# Side-chain swaps in a nanobody against bacterial ClpS

The surface covered by this nanobody was a mostly helical patch on the bacterial ATP-dependent Clp protease adapter protein ClpS. Methionine, isoleucine, valine, proline and leucine gave it a hydrophobic character, while several glutamates, a lysine, a histidine and a loop aspartate offered polar partners. All structures and binding outcomes described here were computed predictions, and none came from an experiment.

Target sequence: MAVLLHNDDYTTMEFVIEVLIRFFKRTPEESVKIMLSVHERGSGVAGVYPAEIAETKVSQVMDYAKASGFPLRATTEPA

Starting nanobody sequence: QVQLQESGGGLVQAGGSLRLSCAASGSIRSSDALTWYRQAPGKQREWVATMLSPTSKYYASSVEGRFTLSRDNAKNTVYLQMNSLKPEDTAVYYCNLYRRRRSYWGQGTQVTVSS

Folding the sequences together gives this model.
Amino acid sequence: MAVLLHNDDYTTMEFVIEVLIRFFKRTPEESVKIMLSVHERGSGVAGVYPAEIAETKVSQVMDYAKASGFPLRATTEPA
Amino acid sequence: QVQLQESGGGLVQAGGSLRLSCAASGSIRSSDALTWYRQAPGKQREWVATMLSPTSKYYASSVEGRFTLSRDNAKNTVYLQMNSLKPEDTAVYYCNLYRRRRSYWGQGTQVTVSS
Repeated sequence: MAVLLHNDDYTTMEFVIEVLIRFFKRTPEESVKIMLSVHERGSGVAGVYPAEIAETKVSQVMDYAKASGFPLRATTEPA
Repeated sequence: QVQLQESGGGLVQAGGSLRLSCAASGSIRSSDALTWYRQAPGKQREWVATMLSPTSKYYASSVEGRFTLSRDNAKNTVYLQMNSLKPEDTAVYYCNLYRRRRSYWGQGTQVTVSS
């Protein structure tokens, strides 16, 4: 299962990078590339996991975004 | 609409230095992502470095420690200081400004590093 992050007009680029490092264990270089892809293409793959883990990651990201005041959305789809 | 113009490219010997400039036609905003890319002949465009703010700068592993981003807000200009240049750094370097789902590109500047 792939976890996707979706672009919006309010979530900062720095917050997206923080999420990628904190929840998806991406390096800083990988995180910038994924963040730019989210902004350019509307969404980007944050990581690929077994279904249960992917759904947990989505919940963690959306809870963290809500607590941080951002409307960042994450979803799962078949990889 | 933002227009970008790169300058400062040229021919340099390996181990040398160049400073590239990217001049924007208007104010650079705090929400802008400022990125350098490069493209060697016959290769795909490669990400080099991105600056989101004075304290948020990111570099490709191939250039980390050798290249440094900076900006001059009064001149609406971003700089890429390139030190310890290698022949594999030879490419056309492009400046990119990303603002709210739009990318703005310069025409590129050639950097050639001789052995």

Residues are numbered sequentially along each chain, without an antibody numbering scheme. Every swap was made in the binder, and each variant was compared with its parent, the best design up to that point.

## p.Leu52Tyr and p.Ser53Asn

With p.Leu52Tyr and p.Ser53Asn in CDR2, predicted binding deteriorated sharply from the starting design. Binder Leu52 had rested against the target's Met13, Glu14 and Met35, whereas binder Ser53 only grazed Glu14. The variant could not be placed reliably on ClpS. A tyrosine ring may have been too bulky for the leucine's space, although the paired swaps left the cause open. Neither was kept.

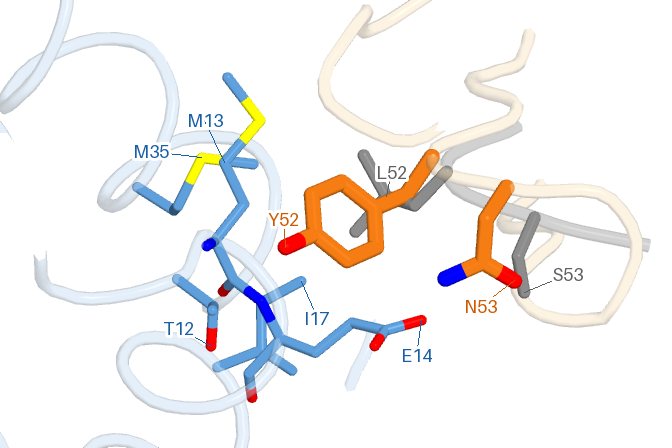
Swaps p.Leu52Tyr and p.Ser53Asn are overlaid on the parent's pose, with old side chains gray, new ones orange, and target residues including Met13, Glu14 and Met35 blue. These views use one predicted model apiece and draw its polar contacts as dashes; the text follows the consensus of the predictions, so the two can differ.

## p.Tyr59Val and p.Arg101Ser

The combination of p.Tyr59Val and p.Arg101Ser appeared beneficial to modelled binding. In CDR2, position 59 only brushed target Glu29 with either side chain. In CDR3, Arg101 had formed a salt bridge with target Asp9, and Ser101 instead hydrogen-bonded to target Asn7. That salt bridge therefore seemed dispensable, though neither swap could be credited alone. This variant became the parent.

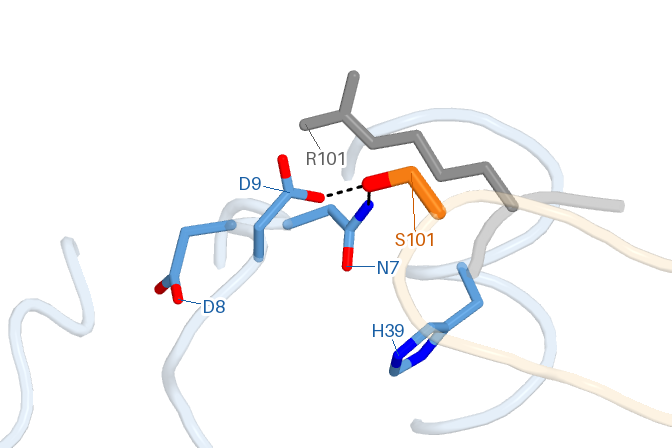
The p.Arg101Ser swap is shown beside target Asn7, Asp8, Asp9 and His39.

## p.Tyr58Lys and p.Ser101Asn

The binder with p.Tyr58Lys and p.Ser101Asn was predicted to be a much weaker hit than its parent. Tyr58 in CDR2 had covered the target's Ile17, Pro28 and Val32, and binder Ser101 had bonded to target Asn7. No dependable binding arrangement emerged afterward. Replacing a broad ring with a charged chain plausibly suited that nonpolar patch poorly, but the asparagine could also have contributed. The parent stayed.

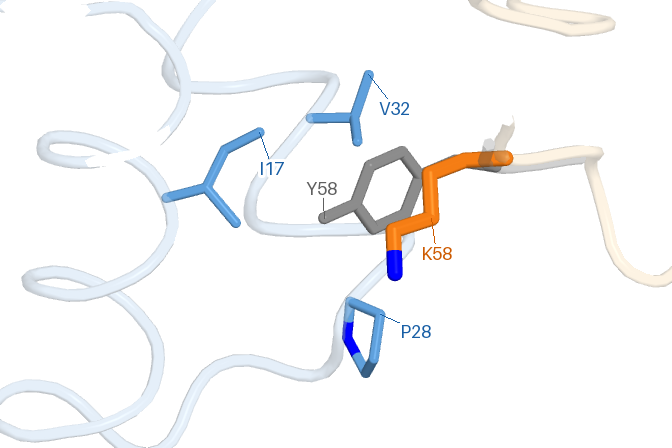
The p.Tyr58Lys swap is shown with target Ile17, Pro28 and Val32.

## p.Ser56Asp and p.Tyr98Gly

The expected effect of p.Ser56Asp and p.Tyr98Gly on affinity was strongly detrimental. Tyr98 in CDR3 had lain against target Met13, Leu36 and Glu40, hydrogen-bonding to the last, while glycine scarcely reached target Met13 and His39. In CDR2, Ser56 had lightly touched target Glu14, and aspartate now put a negative charge near that carboxylate. Lost packing and charge repulsion were both reasonable explanations, and both swaps were dropped.

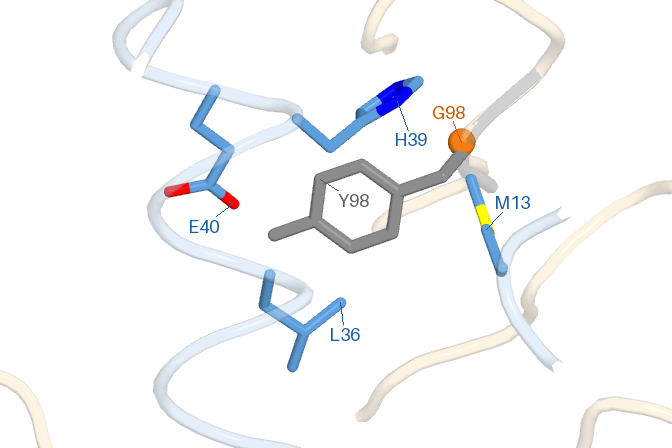
The p.Tyr98Gly swap is shown with target Met13, Leu36, His39 and Glu40.

## p.Leu52Lys

On its own, p.Leu52Lys was predicted to disfavor complex formation severely. The parent's Leu52 had nestled against target Met13 and Glu14, but the lysine variant had no trustworthy placement. A nearby glutamate might seem to invite a positive charge, yet the result suggested that nonpolar packing beside the methionine mattered more. Leucine was retained.

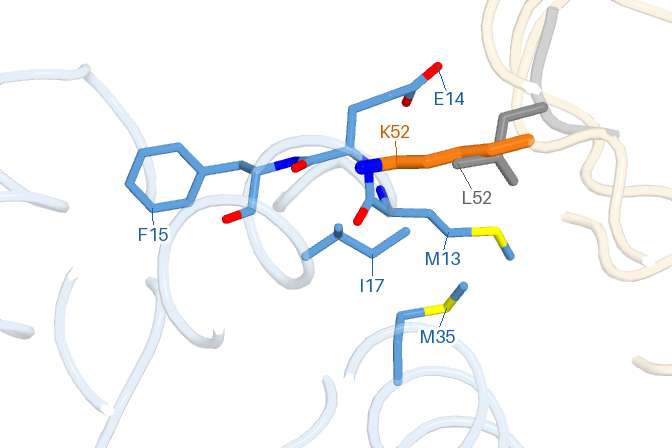
The p.Leu52Lys swap is overlaid on the parent's pose near target Met13, Glu14, Ile17 and Met35.

## p.Leu52Ile

With p.Leu52Ile, computed binding held about steady. Isoleucine met target Met13 and Glu14 just as leucine had. The two side chains share their size and hydrophobicity, so the site apparently tolerated a change in branching. With no clear gain, the parent kept Leu52.

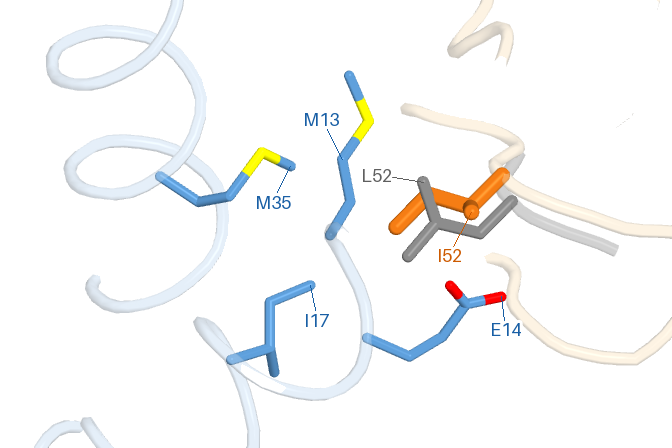
The p.Leu52Ile swap is shown with target Met13, Glu14, Ile17 and Met35.

## p.Leu52Tyr and p.Tyr58Arg

Together, p.Leu52Tyr and p.Tyr58Arg appeared highly detrimental to predicted binding. Binder Leu52 had contacted target Met13 and Glu14, and binder Tyr58 had covered target Ile17, Pro28 and Val32. The new complex was too uncertain to interpret. Extra bulk at one site or charge at the other could have spoiled the CDR2 packing, and the variant was discarded.

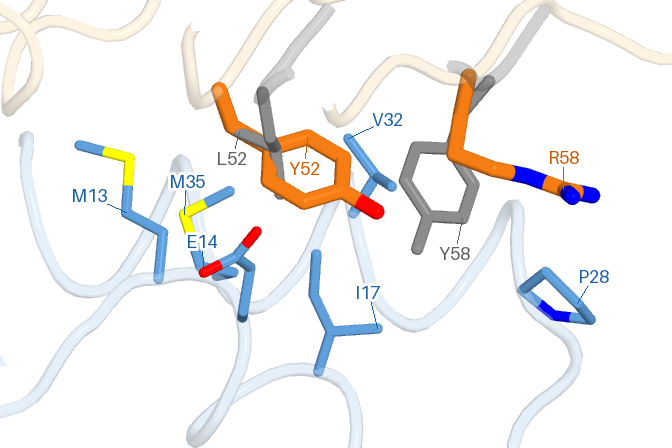
Swaps p.Leu52Tyr and p.Tyr58Arg are shown with target Met13, Glu14, Ile17, Pro28, Val32 and Met35.

## p.Ala33Ile and p.Tyr58Met

The binder carrying p.Ala33Ile and p.Tyr58Met was modelled as a far weaker hit than the parent. Ala33 in CDR1 had sat against target Met13, and binder Tyr58 against target Ile17, Pro28 and Val32. The variant found no convincing fit. Methionine, though hydrophobic, may have been a poor substitute for a flat ring, or isoleucine may have crowded the alanine's site. Neither went forward.

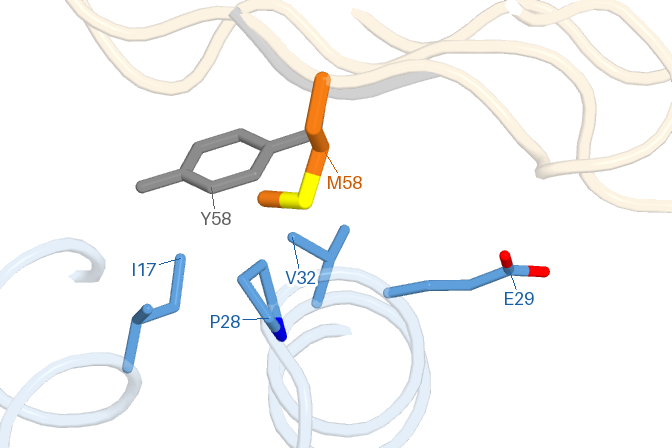
The p.Tyr58Met swap is overlaid on the parent's pose beside target Ile17, Pro28, Glu29 and Val32.

## p.Ser31Asp and p.Tyr98Ile

The predicted effect of p.Ser31Asp and p.Tyr98Ile on affinity was beneficial. Position 31 in CDR1 only skimmed target Met13 before and after. At binder position 98, tyrosine's contacts with target Met13, Leu36 and Glu40, including its hydrogen bond, gave way to isoleucine packing against Met13 and His39. A smaller side chain may have fitted better here, although the swaps were not separated. Both entered the new parent.

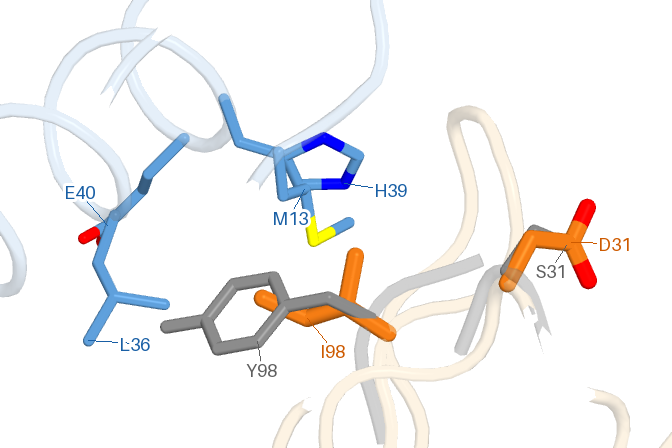
Swaps p.Tyr98Ile and p.Ser31Asp are shown with target Met13, Leu36, His39 and Glu40.

## p.Thr35Lys and p.Thr50Phe

In the prediction, p.Thr35Lys with p.Thr50Phe strongly disfavored complex formation. Thr35 in CDR1 had just reached target Leu36, and Thr50 in CDR2 had pressed against target Val32. The variant lacked a reliable docking position. Both replacements were much larger than threonine, and one brought charge toward a nonpolar residue, so crowding or charge burial could have been responsible. Both threonines remained.

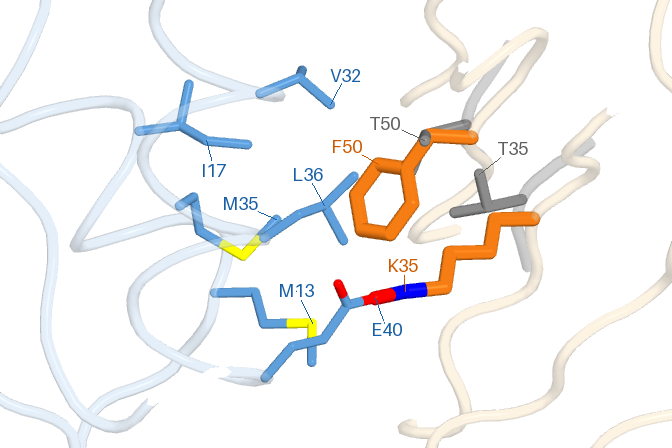
Swaps p.Thr50Phe and p.Thr35Lys are shown with target residues including Val32, Met35 and Leu36.

## p.Asp31Ala and p.Tyr58Arg

With p.Asp31Ala and p.Tyr58Arg, modelled binding deteriorated greatly. Binder Asp31 had made only glancing contact with target Met13, whereas binder Tyr58 had spanned target Ile17, Pro28 and Val32. No credible bound structure resulted. Losing the ring was the likelier cause, since every variant lacking it had fared badly, although always alongside another swap. The parent was unchanged.

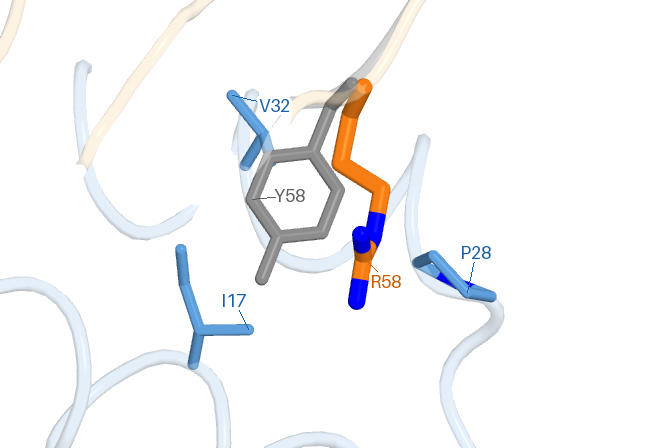
The p.Tyr58Arg swap is overlaid on the parent's pose with target Ile17, Pro28 and Val32.

## p.Thr50Met and p.Leu52Tyr

The pairing of p.Thr50Met and p.Leu52Tyr appeared very harmful to computed binding. In the parent, Thr50 had met target Val32, and Leu52 had met target Met13 and Glu14. With both enlarged, the binder could not be positioned with confidence. This was consistent with CDR2 having little spare room against the helices, and neither swap was kept.

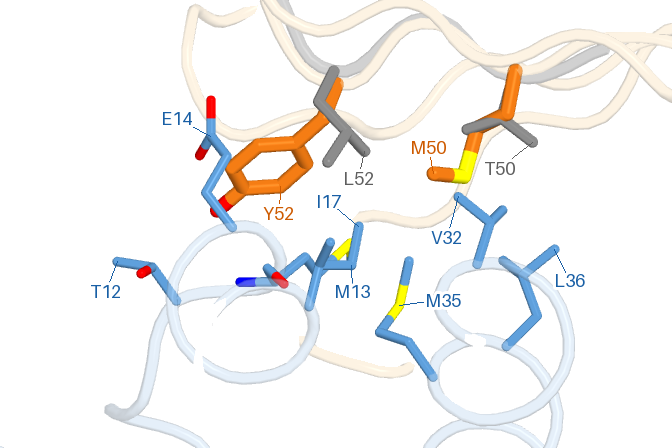
Swaps p.Leu52Tyr and p.Thr50Met are overlaid on the parent's pose near target Met13, Glu14, Val32 and Met35.

## p.Ile98Gln

The binder with p.Ile98Gln was a stronger predicted hit than its parent. Isoleucine had packed against target Met13 and His39, while glutamine lay against His39 and Glu40. Elsewhere, binder Leu52 regained contact with target Met35, and binder Ser101 lost a hydrogen bond that it had by then been making to target Asp9. The amide probably suited its polar neighbors, though the shift in CDR2 packing may also have helped. This variant became the parent.

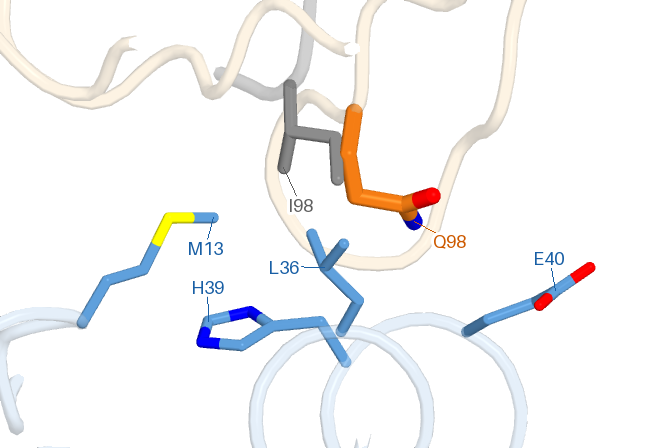
The p.Ile98Gln swap is shown with target Met13, Leu36, His39 and Glu40.

## p.Ser56Thr and p.Ser103Ala

The expected effect of p.Ser56Thr and p.Ser103Ala on affinity was detrimental. Ser56 in CDR2 had grazed target Glu14, and Ser103 in CDR3 had grazed target Glu40, but neither replacement kept a consistent contact. Binder Leu52 also lost its packing with target Met35. Small changes at the rim may thus have altered how the center sat. Both serines stayed.

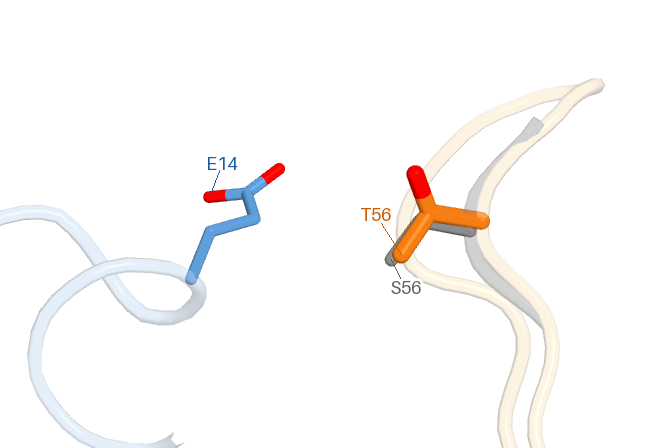
The p.Ser56Thr swap is shown beside target Glu14.

## p.Leu52Asn and p.Ser103Asp

Combining p.Leu52Asn and p.Ser103Asp was predicted to disfavor complex formation heavily. Binder Leu52 had engaged target Met13, Glu14 and Met35, while binder Ser103 lay at the edge of target Glu40. The variant had no well-defined placement. Asparagine is near leucine in size but polar, a likely mismatch for two methionines, and the aspartate may have repelled Glu40. The parent was retained.

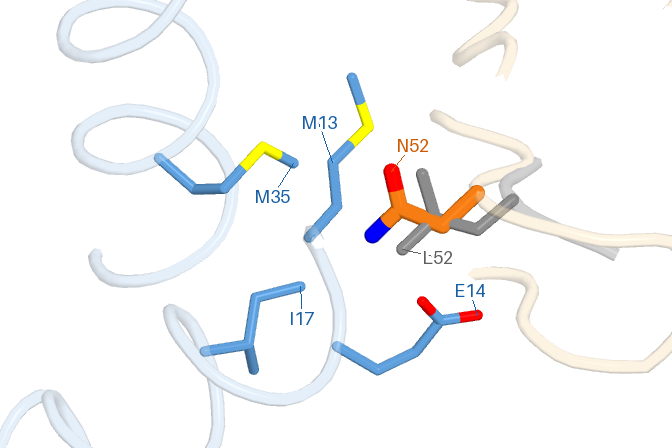
The p.Leu52Asn swap is overlaid on the parent's pose with target Met13, Glu14, Ile17 and Met35.

## p.Asp31Trp

With p.Asp31Trp, predicted binding stayed roughly level with the parent's. Even this large ring only brushed target Met13, as aspartate had, suggesting that the position lay largely outside the interface. Binder Arg100 lost its hydrogen bond to the backbone of target Asp9 at no evident net cost. The swap was not adopted.

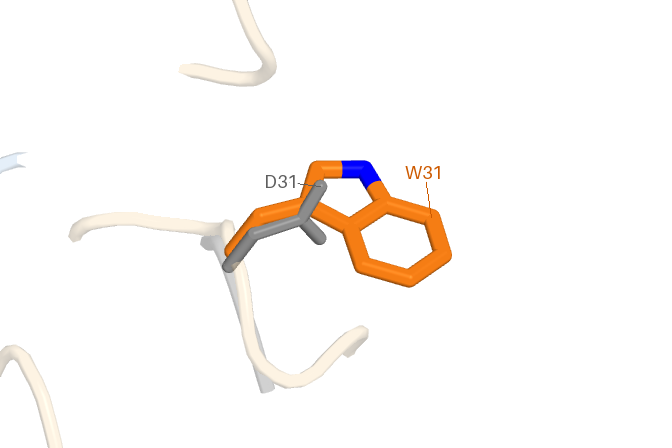
The p.Asp31Trp swap is shown with no target residue close enough to be drawn.

## The resulting design

The best design overall was the p.Ile98Gln variant, which also carried p.Ser31Asp, p.Tyr59Val and p.Arg101Ser. Its predicted binding was far better than the starting nanobody's, and its interface was modelled with confidence.

Final sequence: QVQLQESGGGLVQAGGSLRLSCAASGSIRSDDALTWYRQAPGKQREWVATMLSPTSKYVASSVEGRFTLSRDNAKNTVYLQMNSLKPEDTAVYYCNLQRRSRSYWGQGTQVTVSS

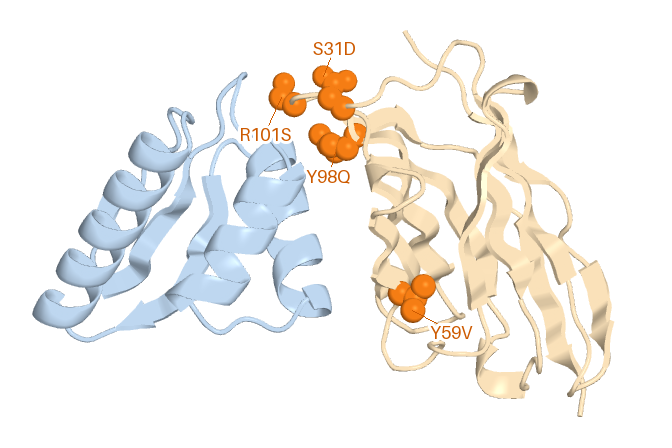
The whole final complex is shown with the target pale blue, the binder pale orange, and side chains that differ from the start as orange spheres.

## What the predictions favored against ClpS

The predictions favored a close-fitting, largely nonpolar center. Binder position 52 wanted a medium aliphatic side chain, leucine or isoleucine, beside target Met13, Glu14 and Met35. Binder Tyr58 was best kept over target Ile17, Pro28 and Val32. The binder's small Ala33 and Thr50 were best kept against target Met13 and Val32, respectively. The evidence for these last three positions came only from paired swaps.

Around that center, framework Trp47 lay against target Glu29, Val32 and Lys33, the backbone of binder Ser61 hydrogen-bonded to Glu29, and binder Arg100 bonded to the backbone of target Asp9. None of these three was varied. The clearest gain came at binder position 98, where glutamine was preferred beside target His39 and Glu40. Binder position 31 accepted very different side chains, and position 101 did not need a salt bridge.

The predictions argued against charged, polar or aromatic residues at binder position 52 and against losing the ring at 58. More tentatively, they disfavored enlarging positions 33, 35 or 50, reducing 98 to glycine, and replacing the serines at 56 and 103, especially with acidic residues near the target's glutamates.